# Designing a nanobody against Bartonella HxsD

The target, the His-Xaa-Ser system protein HxsD from Bartonella: MSNRVILEFDCVVYSSTAIQKAAYRAMNFMLVHIDLNEEKIICICEPTSDADNDQFEKAIQEFKKDVLDYSLREKIRDETTPIRNLILGIAFSKTGAGSE

The starting binder, a 125-residue nanobody (VHH): QVQLQESGGGLVQAGGSLRLSCAASGHTSSIRVMGWFRQAPGKEREFVGAILLSVGRTSYADSVKDRFTISRDNAKNTVYLEMNNLKPEDTAVYYCAAQKMGRDIYLSEEHFDYWGQGTQVTVSS

Modelled complex:
């Protein structure tokens, strides 16, 4: 039971959504318990019964990479959201949904 | 540096309760987690539980989960180990330990930087 690892993520930099996606991908080799407070997202990671020490350590490193990757993708998506909303607005205008 | 001092150990009957204290002094702002380990005679030192000082989140070994509780008093730089429903197999020297600042917190013994001198807990049947 001394195999648990605690990771802290700053809420300003990382999102709970990105962390949840990363935790889901890691679930074959570790369980991630996610705890939120005002400033930090706390992840308590423990290996599954199927994971050996090398698999668990690799899962931790991949989890950290996935959290970064999903967080970056969210930032890129959020920065382009005004353009998507404009495109959707034009499309809805074109449909002529009963307005003449 | 950080110095850790345990207190509250002693002899207790099986089924009883005991509270251990660990006072931290020195550069206490440099530590992130405090925990408890124990070593029974002839056995390796084992993890009991830990508390993350920033938020109070705890983690426990399965053997003591539901019986032991760790809490903190930030004003006194002190953590406590409340031990309930004690069993003879809980007899051990209990050590307080702490990790200094870092990115990852591993709860294995080799990642703890500061150690107390230990306090004896003896549970009689």
């Amino acid at each position: 039971m001394s195999n648990r690892v605690i990771l802290e993520f700053d809420c300003v930099v990382y999102s709970s959504t990105a962390i949840q996606k990363a935790a889901y991908r890691a679930m074959n080799f570790m369980l991630v318990h996610i705890d939120l407070n005002e400033e930090k997202i706390i992840c308590i990671c423990e290996p599954t019964s199927d994971a050996d020490n090398d698999q668990f350590e690799k899962a931790i490193q991949e989890f950290k990479k996935d959290v970064l990757d999903y967080s970056l993708r969210e930032k890129i998506r959020d920065e382009t959201t005004p353009i998507r909303n404009l495109i959707l607005g034009i499309a809805f205008s074109k449909t002529g949904a009963g307005s003449e | 540096q950080v110095q850790l001092q345990e207190s509250g150990g002693g002899l207790v009957q099986a089924g009883g309760s005991l509270r251990l204290s660990c006072a931290a002094s020195g550069h206490t702002s440099s530590i992130r987690v405090m925990g408890w380990f124990r070593q029974a005679p002839g056995k390796e030192r084992e993890f009991v539980g830990a508390i993350l000082l920033s938020v109070g989140r705890t983690s426990y070994a399965d053997s003591v989960k539901d019986r032991f509780t760790i809490s903190r008093d930030n004003a006194k730089n002190t953590v406590y180990l409340e031990m309930n429903n004690l069993k003879p197999e809980d007899t051990a020297v209990y050590y307080c330990a702490a990790q200094k600042m870092g990115r990852d917190i591993y709860l294995s013994e080799e990642h703890f930087d500061y150690w107390g001198q230990g306090t004896q807990v003896t549970v009689s049947s």

The site on HxsD comprises a strand running from Val5 to Asp10, the loop before it, neighbouring strands bearing Asp35, Lys40, Ile42 and Ile44, and a helix face from Glu57 to Lys64. Numbering is sequential along each chain and follows no antibody scheme.

All structures and effects on binding described here are computed predictions, not laboratory measurements. Each mutant is built on the template, meaning the best design so far. The first template is the starting nanobody, which has no reliable placement on the target.

## 1. Arg57→Ile/Ser59→Thr

This pair of CDR2 changes comes out ahead in the prediction and becomes the template. The binder now takes a defined position: Ile57 rests against target Asp35 and Ile42, while Thr59 hydrogen-bonds to target Arg4 and packs against it and Ile44. Branched side chains plausibly suit these isoleucines, though neither change can be credited alone.

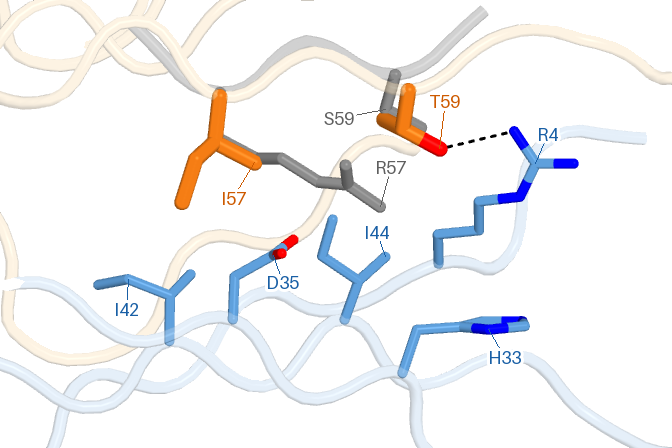
Arg57→Ile/Ser59→Thr by target Arg4, Asp35, Ile42 and Ile44, with old side chains gray, new ones orange and target residues blue. These views use one predicted model apiece and draw its polar contacts as dashes; the text goes by what most predictions agree on, which may be fewer bonds.

## 2. Ile105→Trp

Tryptophan at this CDR3 position is expected to help greatly and is carried forward. It keeps isoleucine's backbone hydrogen bond and packing with target Ile6, and also reaches target Glu8. Binder Arg103 replaces binder Arg32 as the salt-bridge partner of Glu8 and bonds to its backbone, while binder Val55 meets target Ile42. The broad ring may help seat CDR3 along the target strand.

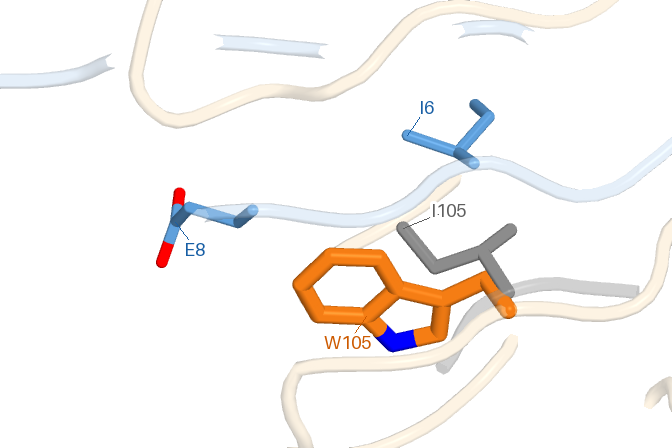
Ile105→Trp beside target Ile6 and Glu8.

## 3. Thr59→Gly/Trp105→Ile

The mutant falls far behind in the prediction, with no dependable binding position. Ile105 was compatible with a defined position in mutant 1, so that loss points to Gly59, which has no side chain to reach target Arg4 or Ile44.

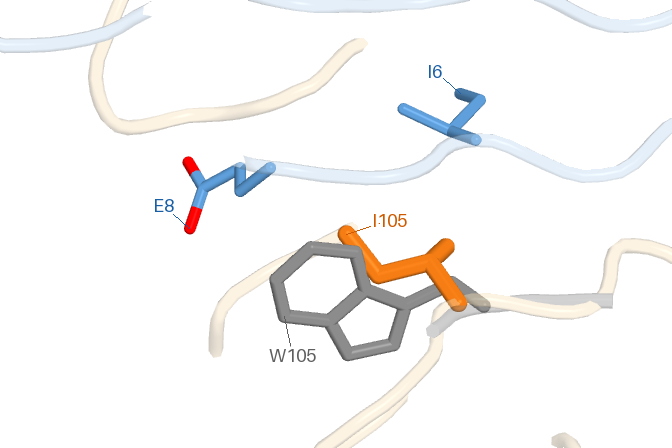
Trp105→Ile beside target Ile6 and Glu8.

## 4. Leu52→His/Val55→Thr

These CDR2 changes come out about level in the prediction, so the template stays. Both positions still touch target Ile42. His52 adds a hydrogen bond to target Glu8, Thr55 reaches target Lys40, and binder Val33 meets target Ile6, yet the extra contacts bring no clear benefit.

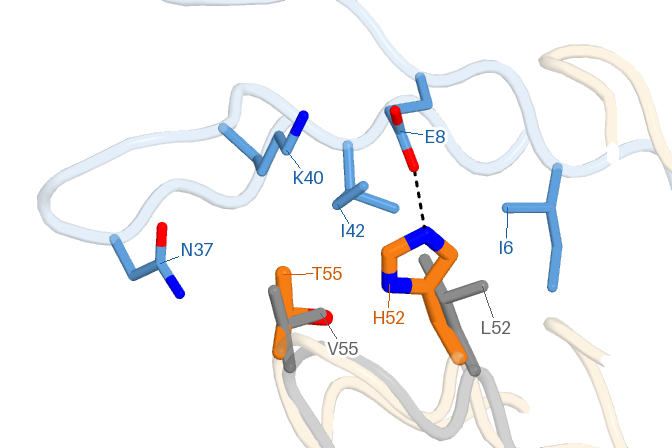
Leu52→His/Val55→Thr among target Ile6, Glu8, Lys40 and Ile42.

## 5. Tyr106→Phe

Removing this CDR3 hydroxyl is expected to hurt badly. The ring still lies against target Val5, but the hydrogen bond and packing with target Glu57 disappear. Binder Arg103 also loses its salt bridges to target Glu8 and Asp10, along with its proximity to the like-charged Lys40. The hydroxyl may therefore steady the wider loop.

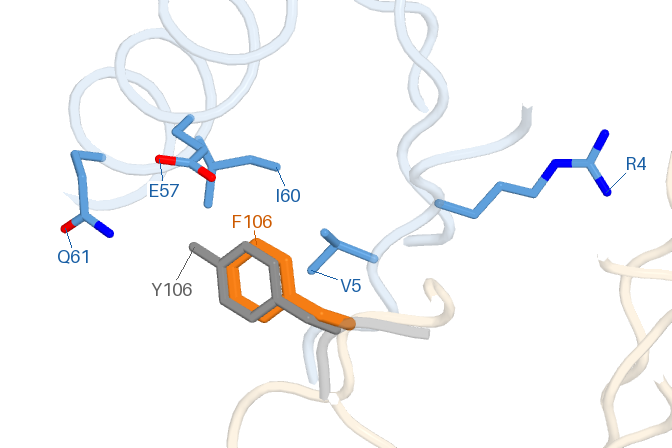
Tyr106→Phe near target Val5 and Glu57.

## 6. Tyr106→Ser

Serine also comes out far behind in the prediction, and the binder can no longer be placed reliably. Its short side chain probably cannot cover target Val5 and reach Glu57 as tyrosine does.

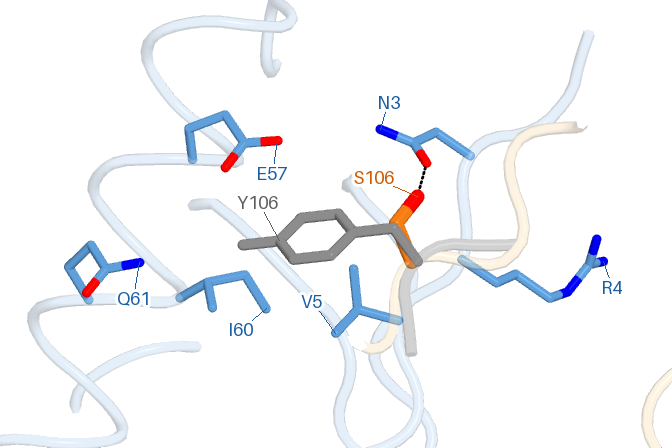
Tyr106→Ser near target Val5 and Glu57.

## 7. Leu52→His/Val55→Thr/Tyr106→Lys

Together these changes are expected to hurt severely, and no convincing complex forms in the model. Only Lys106 separates this design from the neutral mutant 4. A positive charge might seem to suit target Glu57, but apparently cannot replace the tyrosine.

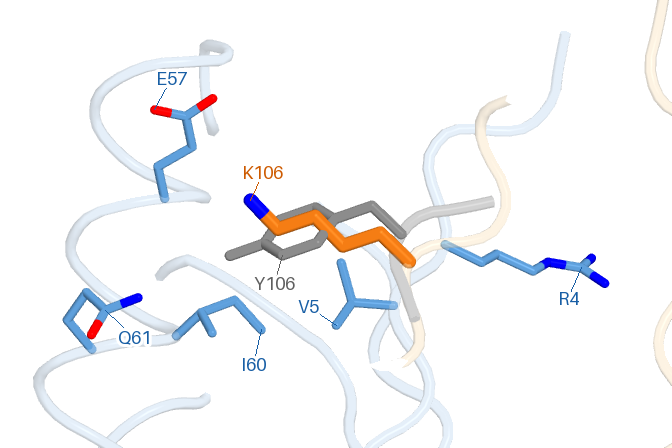
Tyr106→Lys with target Val5, Glu57 and Gln61.

## 8. Arg32→Gly/Leu52→His/Tyr106→Lys

The prediction puts this mutant far behind, its placement uncertain. In the template, binder Arg32 has no stable target partner and Leu52 touches target Ile42. Losing Tyr106 is the likeliest cause, although it is not isolated here.

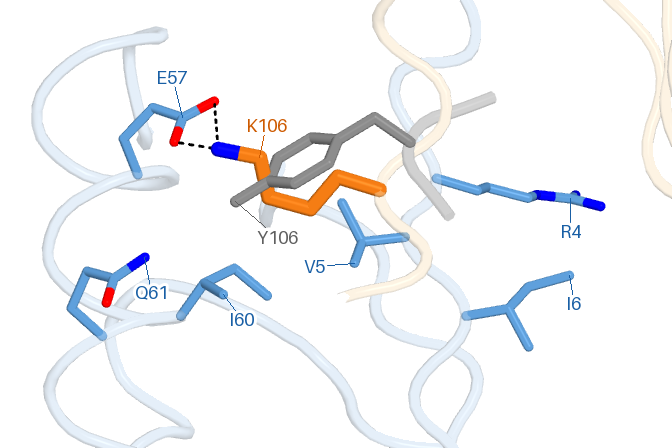
Tyr106→Lys with target Val5, Ile6 and Glu57.

## 9. Ser54→Tyr/Trp105→Met

This pair lands far behind in the prediction. Ser54 only grazes target Glu8, and Tyr54 finds no lasting partner. Met105 retains tryptophan's contacts with target Ile6 and Glu8, but binder Arg103 loses its bonds to Glu8 and binder Val55 leaves target Ile42. Those interactions arrived with Trp105, suggesting that the ring supports them, though Tyr54 may share the blame.

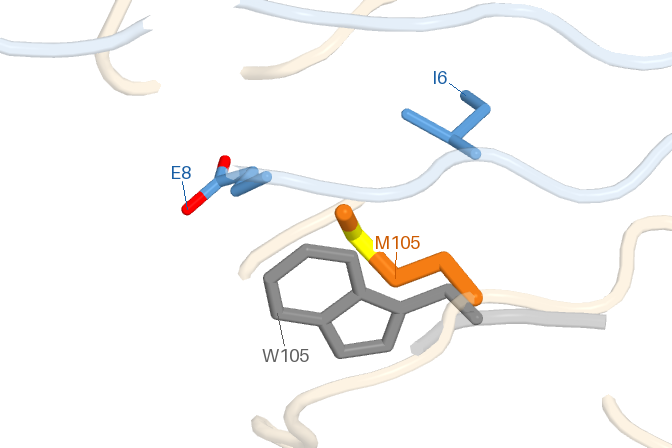
Trp105→Met against target Ile6 and Glu8.

## 10. Ser108→Arg

This CDR3 change is expected to make little difference and is not kept. Arginine packs against target Asn3, which serine merely brushes. Contact so near the target's chain end may be worth little.

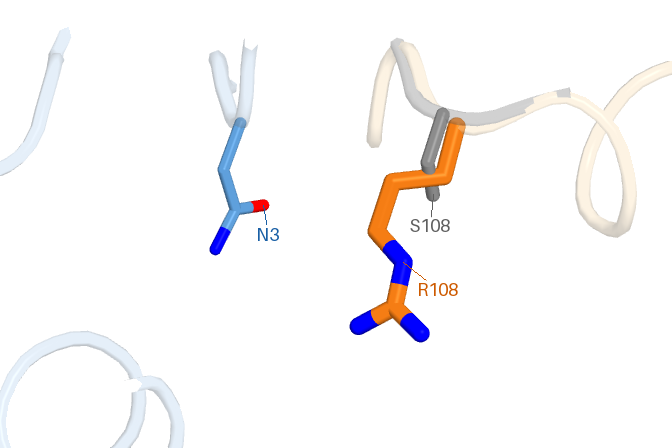
Ser108→Arg next to target Asn3.

## 11. Leu52→His/Val55→Thr/Asp104→Met

The combination comes out ahead in the prediction, and all three changes enter the template. The contacts gained in mutant 4 return, and since that mutant was neutral, the improvement points to Met104. Asp104 packs against target Leu7 and Lys64 and forms a salt bridge with the lysine. Methionine gives up the bridge, keeps the packing and adds target Val5, so this patch seems to favor nonpolar coverage over charge pairing.

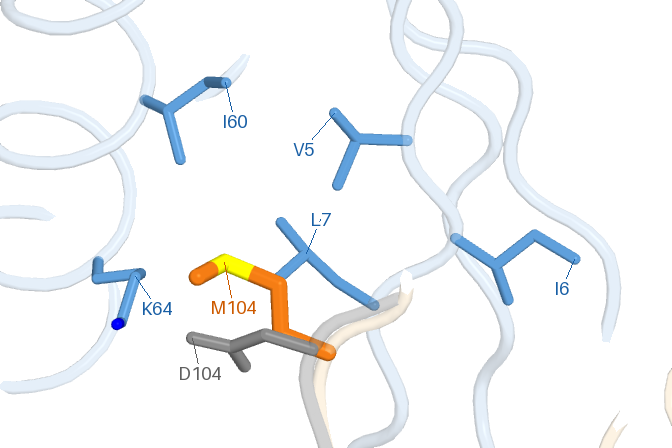
Asp104→Met among target Val5, Leu7, Ile60 and Lys64.

## 12. Arg103→Lys/Tyr106→Asp

These changes are expected to hurt greatly, leaving no trustworthy placement. Lysine may not bridge target Glu8 and Asp10 as arginine does, while aspartate removes the ring from target Val5 and could repel Glu57. Their effects cannot be separated.

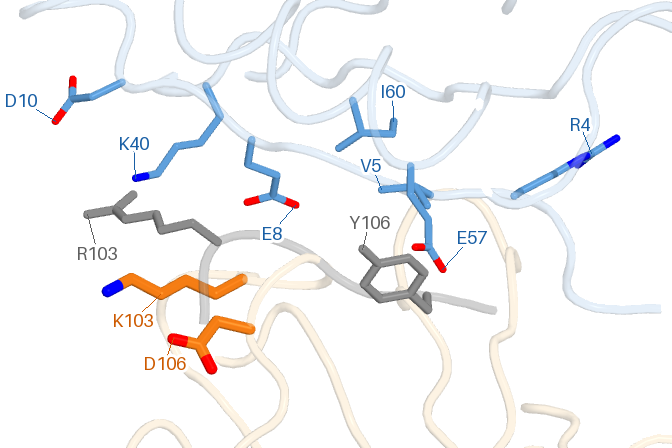
Arg103→Lys/Tyr106→Asp with target Val5, Glu8, Asp10 and Glu57.

## 13. Arg32→Gly/Tyr106→Lys

This mutant trails far behind in the prediction and has no settled position. Binder Arg32 still lacks a steady partner in the template, so losing tyrosine's hold on target Val5 and Glu57 is again the probable cause.

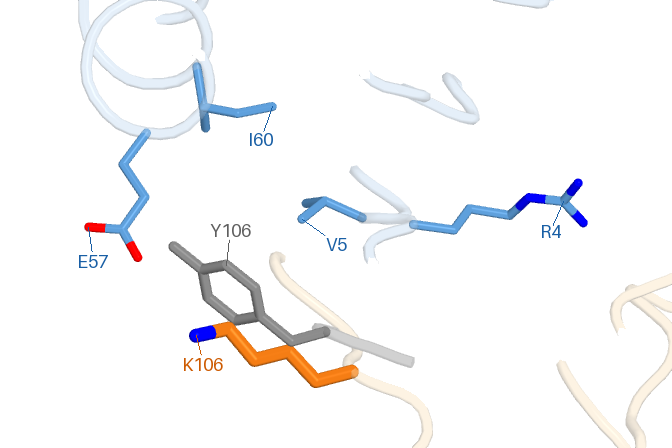
Tyr106→Lys by target Val5, Glu57 and Ile60.

## 14. Tyr106→Lys/Ser108→Arg/His111→Phe

The three CDR3 changes come out far behind in the prediction, with the binding position unresolved. Neither Ser108 nor His111 consistently touches the target in the template, which leaves Lys106 as the main suspect.

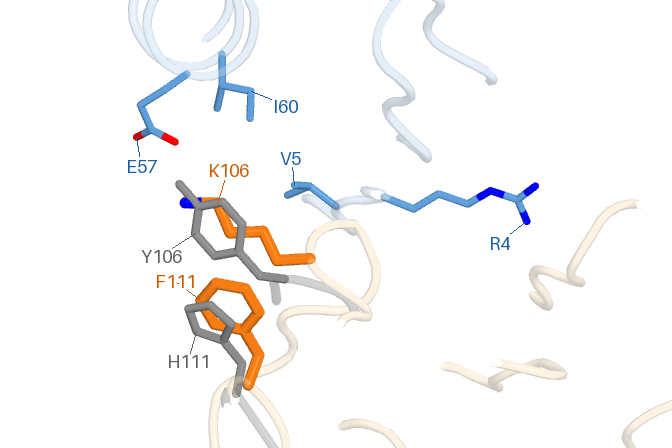
Tyr106→Lys/His111→Phe, overlaid on the template's pose, near target Val5 and Glu57.

## 15. Arg32→Gly/Val33→Leu

This CDR1 pair is expected to help and joins the template. Position 32 makes no stable target contact before or after, and Leu33 only skims target Ile6, against which Val33 packs. The contacts do not explain the gain.

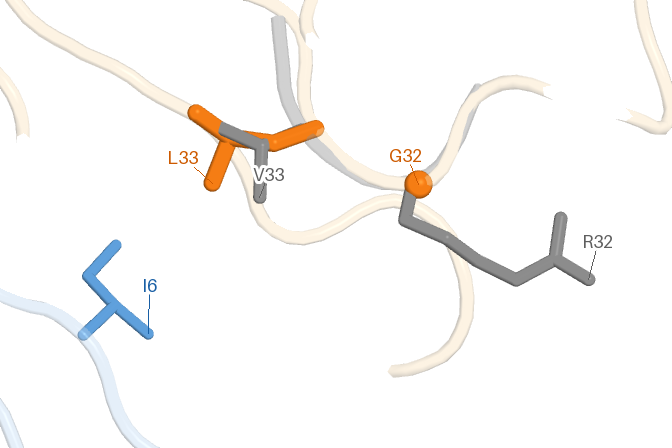
Arg32→Gly/Val33→Leu with target Ile6.

## 16. Leu33→Tyr/Ser54→Gly/Ser108→Glu

The prediction leaves this mutant far behind, without a reliable complex. The replaced residues make only glancing contacts: Leu33 with target Ile6, Ser54 with target Glu8 and Asn37, and Ser108 with target Ser2. Added bulk, flexibility or negative charge could each be responsible.

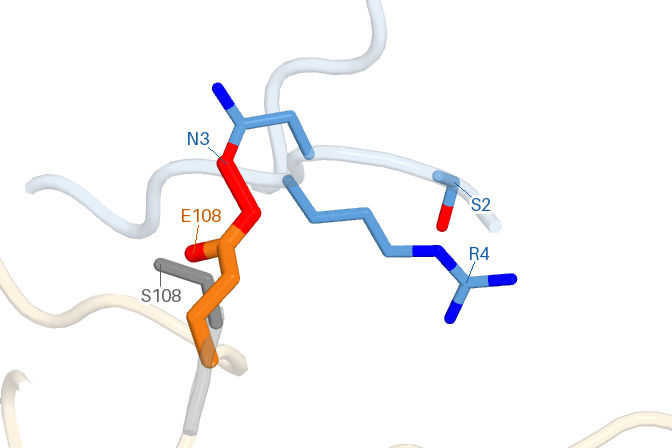
Ser108→Glu near target Ser2, Asn3 and Arg4.

## The final design and what HxsD wants

Mutant 15 is the best design, far ahead of the start in the prediction and with a confidently modelled interface.

Its sequence: QVQLQESGGGLVQAGGSLRLSCAASGHTSSIGLMGWFRQAPGKEREFVGAIHLSTGITTYADSVKDRFTISRDNAKNTVYLEMNNLKPEDTAVYYCAAQKMGRMWYLSEEHFDYWGQGTQVTVSS

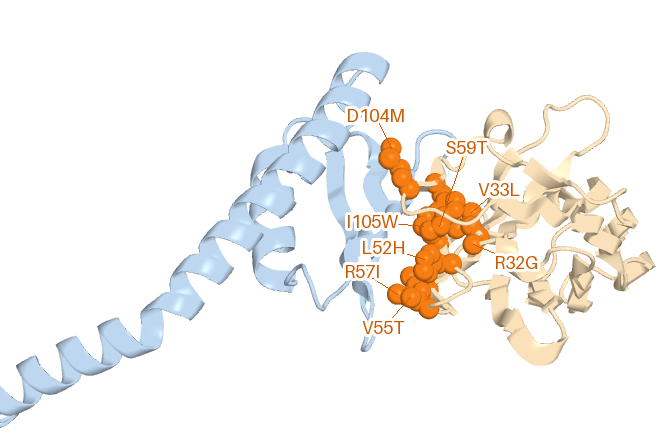
The final complex, with the target pale blue, the binder pale orange and side chains that differ from the start as orange spheres.

The predictions favor a CDR3 that pairs with the target's backbone, with binder Arg103, Trp105 and Leu107 bonding to target Glu8, Ile6 and Arg4 respectively. The favored side chains are arginine at 103 for target Glu8 and Asp10, a flexible nonpolar residue at 104 for target Val5, Leu7 and Ile60, a large aromatic at 105, and tyrosine at 106 to link target Val5 and Glu57.

In CDR2, the favored design covers target Ile42 with His52, Thr55 and Ile57, and target Ile44 with Thr59. Binder Thr59, the Tyr60 backbone and Asp62 supply polar partners for target Arg4.

Above all, the predictions argue against replacing binder Tyr106, since every mutant lacking it falls far behind. They also disfavor smaller side chains at 105 and glycine at 59.